User: The target is GmhB, D-glycero-D-manno-heptose 1,7-bisphosphate phosphatase, from Nostocales.

Target sequence: MKSLEDAIAEQQYTLELIPQLEAVYFCPDMKGLVVYRVTRNDAVKLADHTPDGEFLEEKFRYRKPGAGMIFRASIDFDIDLTKSWMIGDRDEDEKAAKAAGVNFMPAEIWHMRFTPGMYEIRQATQSQLEFLEGINLN

Starting nanobody, numbered sequentially rather than by an antibody scheme: QVQLVESGGGLVQAGGSLRLSCAASGFTVRKQFMYWYRQAPGKEREWVAAIVGGGNPTEYADSVKGRFTISRDNAKNTVYLQMNSLKPEDTAVYYCYVYDNGKYWGQGTQVTVSA

Predicted starting complex, target first:
Amino acid sequence: MKSLEDAIAEQQYTLELIPQLEAVYFCPDMKGLVVYRVTRNDAVKLADHTPDGEFLEEKFRYRKPGAGMIFRASIDFDIDLTKSWMIGDRDEDEKAAKAAGVNFMPAEIWHMRFTPGMYEIRQATQSQLEFLEGINLN
Amino acid sequence: QVQLVESGGGLVQAGGSLRLSCAASGFTVRKQFMYWYRQAPGKEREWVAAIVGGGNPTEYADSVKGRFTISRDNAKNTVYLQMNSLKPEDTAVYYCYVYDNGKYWGQGTQVTVSA
């Protein structure tokens, strides 16, 4: 079993490898009530079990399809969720994005972002195409 | 030191309204998920409403949806629960709750709704 300290160290190593990342959030519990934030400088427990142990609407849980981590990131980094994009490869990723009101990009299409014809073949939406075109121009 | 102080409870007739306040200190309400819970006599404490994120996302228990509104005033560091169309089953002690490096509850405010 991986300890909490081992999980934190792993995420701090990931942050060292990828300078563009600001933070990593993870939920160590199966019910989605606990969340940690890891940065290069610290690891902080941001939430613990609610008093009745079980109740939050799934939307606010820290496990996808809950959007709790997205809401925490919006607070921590003052993110405008309506102008932000979540990239994921699973149905629960898309459901979490919908619950948070953030735009969703399939990871498959994201990986092809420098090959415009390929993501048209992959049935990208117009808003996905417009976002990808914007980051390529800048 | 984190503190939560509820106020605004009282006795009201069915169909009436009350506005509860939760004055917070020791942290900034804008930067936290804030919750209202309630506990009726002989029952377990139950979740009522939440306000999360930068003040926009709110959610409600089904039993109060459409009747209760959670909000906050960041300048006063205060969270509110506007309770409309009150019913006798809304009778309970209402608690404000936050997690901020520990679990914190207010002492509660009694709401009594008479038939």
């Amino acid at each position: 079993m991986k300890s909490l300290e081992d999980a934190i160290a792993e995420q701090q190593y990931t942050l060292e490898l990828i300078p563009q990342l600001e933070a990593v959030y993870f939920c160590p519990d199966m019910k989605g009530l606990v969340v940690y934030r890891v940065t290069r400088n610290d690891a902080v427990k941001l939430a613990d079990h609610t008093p009745d142990g079980e109740f939050l609407e799934e939307k606010f849980r820290y496990r996808k399809p809950g959007a709790g981590m997205i809401f925490r990131a919006s607070i921590d980094f003052d993110i405008d969720l309506t102008k932000s994009w979540m990239i994921g490869d699973r149905d629960e990723d898309e459901k979490a994005a919908k619950a948070a009101g953030v735009n969703f990009m399939p990871a498959e299409i994201w990986h092809m972002r420098f090959t415009p014809g390929m993501y048209e073949i992959r049935q990208a939406t117009q808003s996905q195409l417009e976002f990808l075109e914007g980051i390529n121009l800048n | 030191q984190v503190q939560l102080v509820e106020s605004g409870g009282g006795l009201v007739q069915a169909g009436g309204s009350l506005r509860l306040s939760c004055a917070a200190s020791g942290f900034t309400v804008r930067k936290q998920f804030m919750y209202w819970y309630r506990q009726a006599p002989g029952k377990e404490r139950e979740w009522v409403a939440a306000i999360v994120g930068g003040g926009n996302p709110t959610e409600y228990a089904d039993s109060v949806k459409g009747r209760f509104t959670i909000s906050r005033d960041n300048a006063k560091n205060t969270v509110y629960l506007q309770m409309n169309s009150l019913k006798p089953e809304d009778t309970a002690v209402y608690y404000c709750y936050v997690y901020d490096n520990g679990k914190y509850w207010g002492q509660g405010t009694q709401v009594t709704v008479s038939a």

All structures and effects here come from computation, not from experiment.

Does the binder gain or lose affinity with Y to K at position 99?

Model: It loses predicted affinity, so the starting design remains the baseline. In CDR3, Y99 lies along the target's strand of K45, L46, A47 and D48. Lysine instead meets target H49 and L56, and binder Q32 loses its hydrogen bond to target R72. A broad ring probably covers that strand better than a thin, flexible chain.

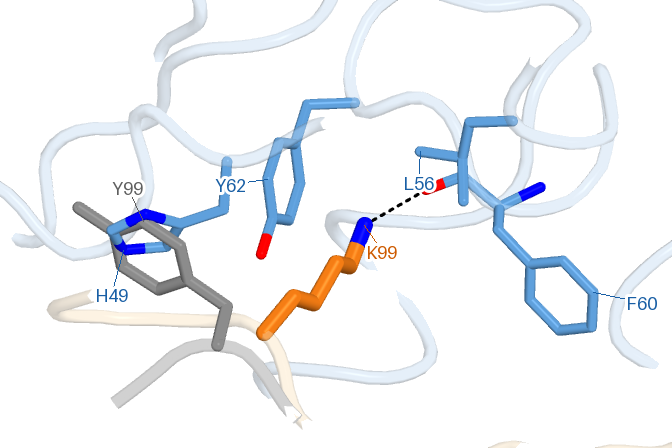
Y to K at position 99 near target H49, L56, F60 and Y62, with the old binder overlaid on the new pose, the old side chain gray, the new one orange and target residues blue. Throughout, dashed lines are the polar contacts of just the one model drawn; the text follows the consensus of the predictions, so the two can differ.

User: Is E to R at position 59 beneficial, detrimental or neutral?

Model: Detrimental, by prediction, so E59 stays. This CDR2 residue rests against target E57 and F60. Reversing its charge might seem helpful beside the negative E57, but the mutant has no reliably modelled pose, so its contacts cannot explain the loss.

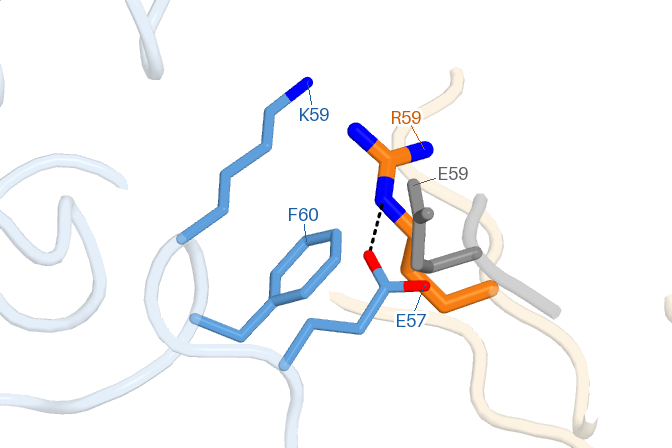
E to R at position 59, with target E57, K59 and F60.

User: I only have budget for mutants that improve binding. Does N to G at position 56 qualify?

Model: It qualifies; predicted binding goes up, and G56 joins the baseline. Neither residue keeps a consistent contact with the target, so the cause is unclear. Glycine may let CDR2 turn with less backbone strain.

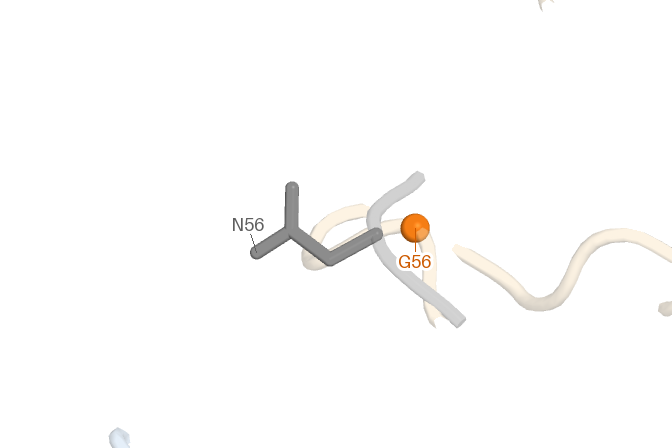
N to G at position 56, with no target residue near enough to draw.

User: Would G to P at position 53 be a step backward?

Model: Yes, predicted binding worsens sharply, and G53 is kept. This CDR2 glycine only grazes target I75, and the proline mutant cannot be placed with confidence. Proline's ring adds bulk and restricts the backbone, either of which could disturb the loop.

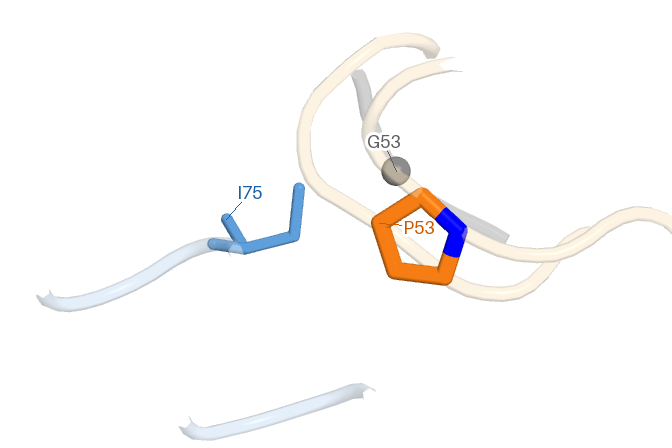
G to P at position 53, with target I75.

User: Is F to I at position 33 an upgrade?

Model: Yes, a predicted upgrade, and I33 is carried forward alongside G56. In CDR1, F33 touches target F60, Y62, F71, R72 and I75, whereas isoleucine keeps only F60. Meanwhile, binder Y35 and W47 come into contact with F60, and binder V52 leaves it. The smaller hydrophobic side chain may let its aromatic neighbours settle against the target, outweighing its own lost contacts.

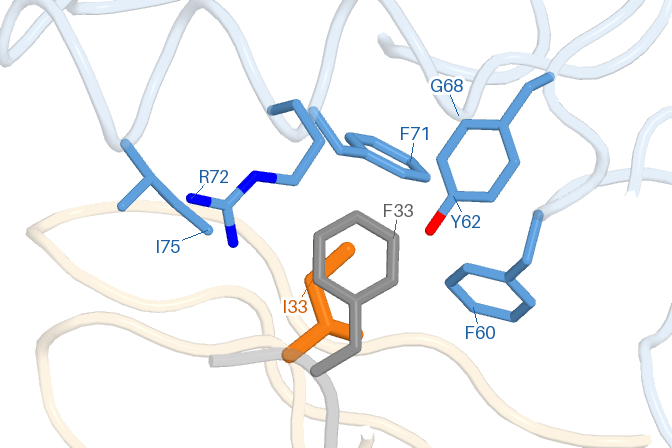
F to I at position 33, with target F60, Y62, F71, R72 and I75.

User: With E to Q at position 59, would the complex be more or less stable?

Model: Much less stable in the prediction, so the baseline holds. As now modelled, binder E59 lies against target K59 and F60 and forms a salt bridge with that lysine. Glutamine touches both, but replaces the bridge with a hydrogen bond. It also reaches target F71 and hydrogen-bonds to the backbone of target A99.

Elsewhere, binder I33 shifts from target F60 to I75, while binder P57 and K103 pick up target L81 and T50, respectively. The added contacts apparently cannot make up for the missing negative charge.

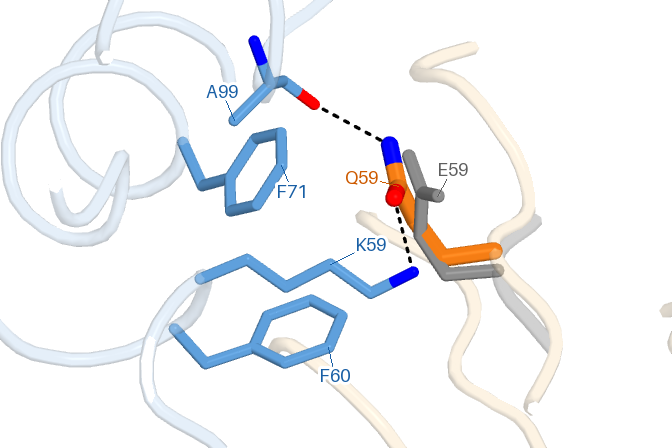
E to Q at position 59, with target K59, F60, F71 and A99.

User: Does V to F at position 52 gain or lose affinity against the baseline?

Model: It loses a great deal of predicted affinity, so V52 stays. This CDR2 valine sits against F71 and I75 on a target helix. Phenylalanine keeps F71 but trades I75 for target F60. Binder I33 moves the opposite way, from F60 to I75, and binder P57 loses F71. The ring probably crowds a patch that valine already fits.

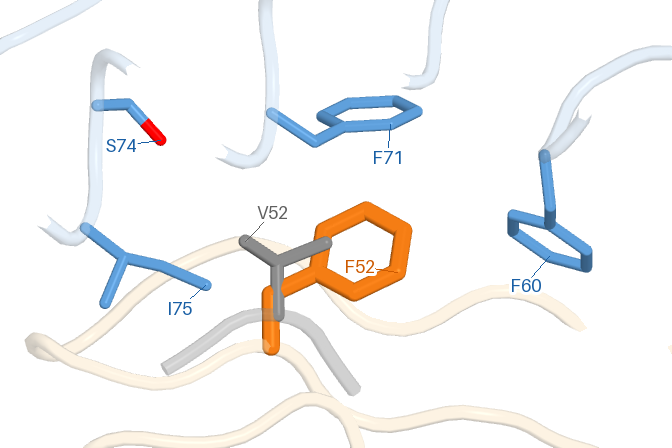
V to F at position 52, with target F60, F71, S74 and I75.

User: Choose a label for I to T at position 33: beneficial, detrimental or neutral.

Model: Strongly detrimental, as computed, and I33 remains. Isoleucine leans on target F60, while the threonine mutant yields no dependable pose to inspect. Threonine is similarly branched but smaller and polar. Taken with the phenylalanine result, this suggests that the position suits a medium-sized hydrophobic residue.

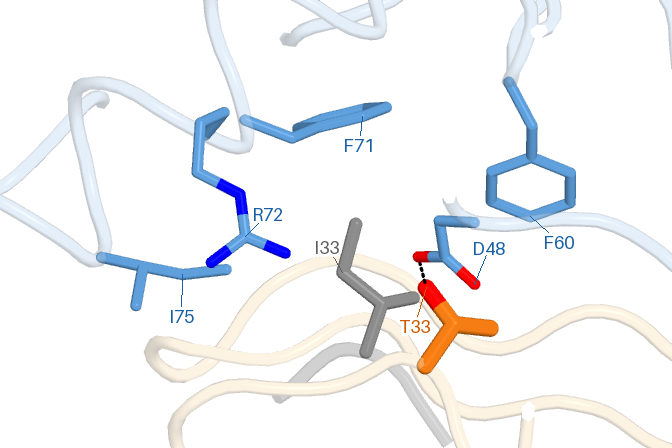
I to T at position 33, with target D48, F60, F71, R72 and I75.

User: Does Y to D at position 35 earn a place in my budget?

Model: It doesn't; predicted binding falls steeply, and Y35 is retained. The CDR1 tyrosine nestles against target L56 and F60, whereas aspartate only brushes target H49 and L56. Binder W47 also loses F60, though binder V52 gains it. The likely cost is removing a large ring and leaving a charge beside hydrophobic side chains.

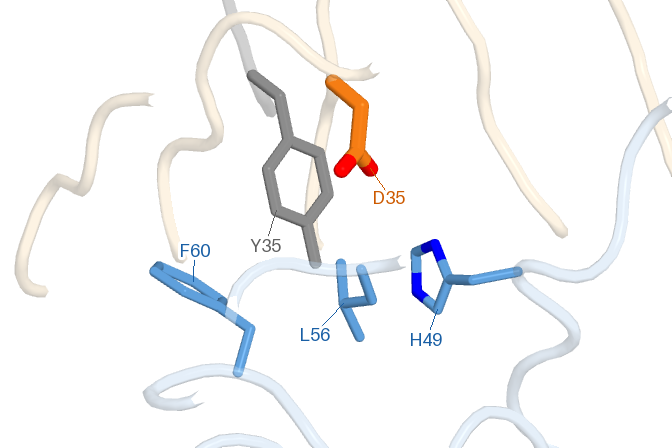
Y to D at position 35, with target H49, L56 and F60.

User: Would K to R at position 31 set the binder back?

Model: No, the prediction is more like standing still, so the baseline keeps K31. This CDR1 lysine skims target R72 and I75. Arginine rests on I75 and hydrogen-bonds to its backbone, yet brings no clear benefit. The new bond may only repay the cost of displacing water and ordering a long side chain.

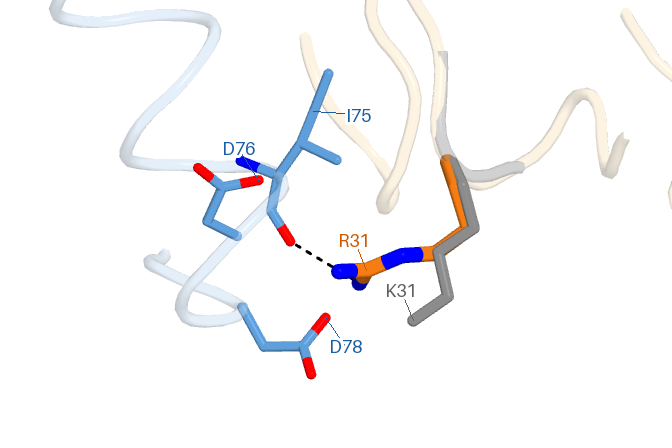
K to R at position 31, with target I75, D76 and D78.

User: Is E to D at position 59 an upgrade?

Model: No, more of a predicted sidegrade, and E59 stays. Aspartate preserves both the contacts with target K59 and F60 and the salt bridge to that lysine. Since glutamine and arginine both fare worse, negative charge seems to matter more here than exact length.

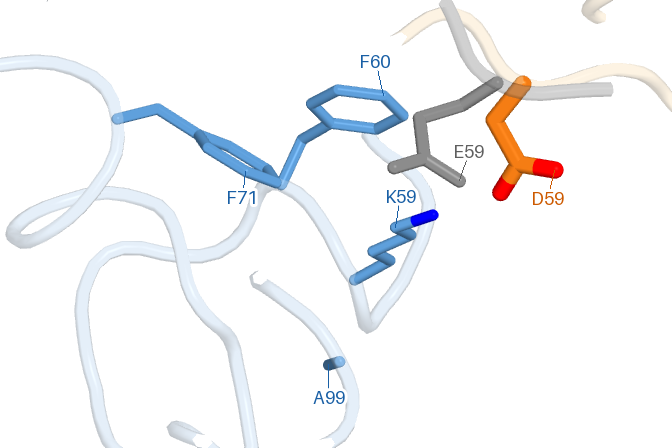
E to D at position 59, with target K59, F60, F71 and A99.

User: If G to P at position 53 goes into the baseline now that it carries I33, is the complex more or less stable?

Model: Far less stable, by prediction, so G53 is kept. Glycine still makes only glancing contact with target I75, and the proline mutant's placement is again uncertain. The same result in both backgrounds hints that the loop needs glycine's flexibility or small size.

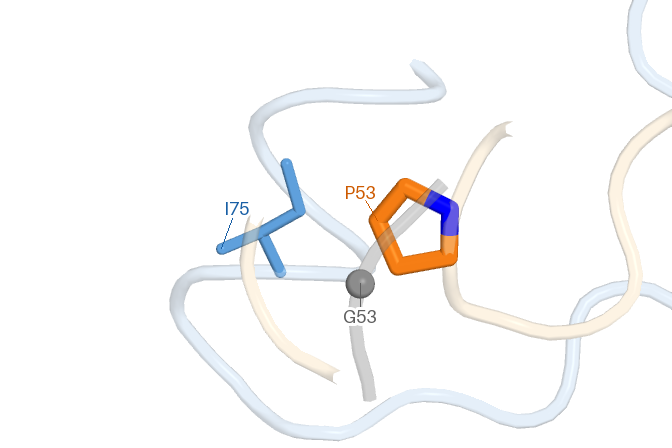
G to P at position 53, shown beside target I75.

User: Is affinity gained or lost with G to R at position 55?

Model: Predicted affinity is gained, and R55 joins I33 and G56 in the baseline. Glycine has no lasting contact here, but arginine reaches from CDR2 to target D78, forming a salt bridge and a hydrogen bond to its backbone. In CDR3, Y97 gains contact with target F55, Y99 meets target H49, and K103 hydrogen-bonds to the H49 backbone. A long, positive side chain plausibly anchors CDR2 to the acidic loop around D78.

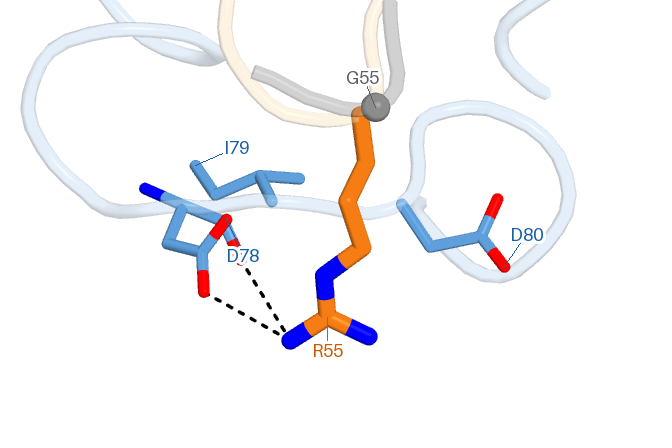
G to R at position 55, with target D78, I79 and D80.

User: On this baseline, is V to F at position 52 beneficial, detrimental or neutral?

Model: Severely detrimental in the prediction, so V52 remains. Phenylalanine again exchanges target I75 for F60 while keeping F71. This time binder I33 loses the contact it now has with F71, and binder Y99 loses target H49. The side effects differ, but both mutants point to too much bulk at position 52.

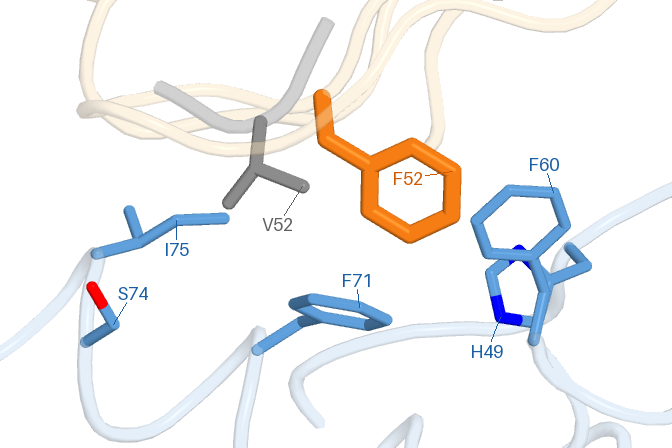
V to F at position 52, with target H49, F60, F71, S74 and I75.

User: If I only pay for better binding, does R to D at position 55 qualify?

Model: It doesn't; computed binding goes down, and R55 stays. Aspartate gives up the salt bridge and hydrogen bond to target D78 and finds no regular partner. Binder Y97 and W105 lose target F55, which binder R45 now touches. Binder K103 swaps its hydrogen bond to target H49 for a salt bridge with target D52. As both glycine and aspartate trail arginine, the link to D78 is probably what counts, and charge repulsion may add to the loss.

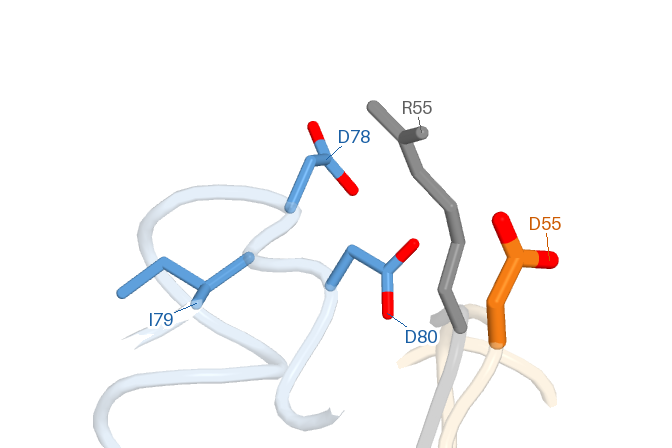
R to D at position 55, with target D78, I79 and D80.

User: Which design comes out best overall?

Model: The one combining F to I at position 33, G to R at position 55 and N to G at position 56. It is predicted to bind far better than the start, and its interface is modelled with confidence.

Final sequence: QVQLVESGGGLVQAGGSLRLSCAASGFTVRKQIMYWYRQAPGKEREWVAAIVGGRGPTEYADSVKGRFTISRDNAKNTVYLQMNSLKPEDTAVYYCYVYDNGKYWGQGTQVTVSA

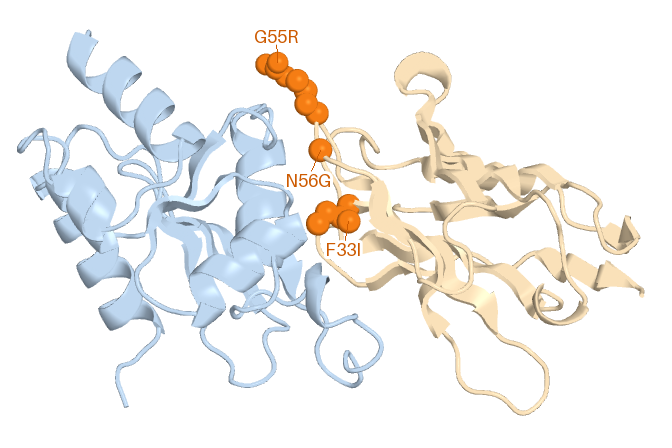
The whole final complex, with the target pale blue, the binder pale orange and side chains that differ from the start as orange spheres.

User: What does this target want from a binder?

Model: The predictions favor a closely fitted hydrophobic surface over target L56, F60, F71 and I75. On the binder, that means modest aliphatic side chains at I33 and V52 and an aromatic ring at Y35, with Y99 covering target L46 through H49. Binder Y37, W47, Y97 and W105 also line the modelled interface, though no mutant tests them.

Around that core, they favor complementary charges: glutamate or aspartate at binder position 59 for target K59, and arginine at binder position 55 for target D78. Glycine is preferred at binder positions 53 and 56, perhaps for loop shape, while lysine and arginine do about equally well at 31.

In the binder, they disfavor phenylalanine at 33 and especially 52, threonine at 33, proline at 53, aspartate at 35 or 55, lysine at 99, and loss of the negative charge at 59. Extra contacts alone do not ensure better predicted binding; size and charge appear to need to match the patch they face.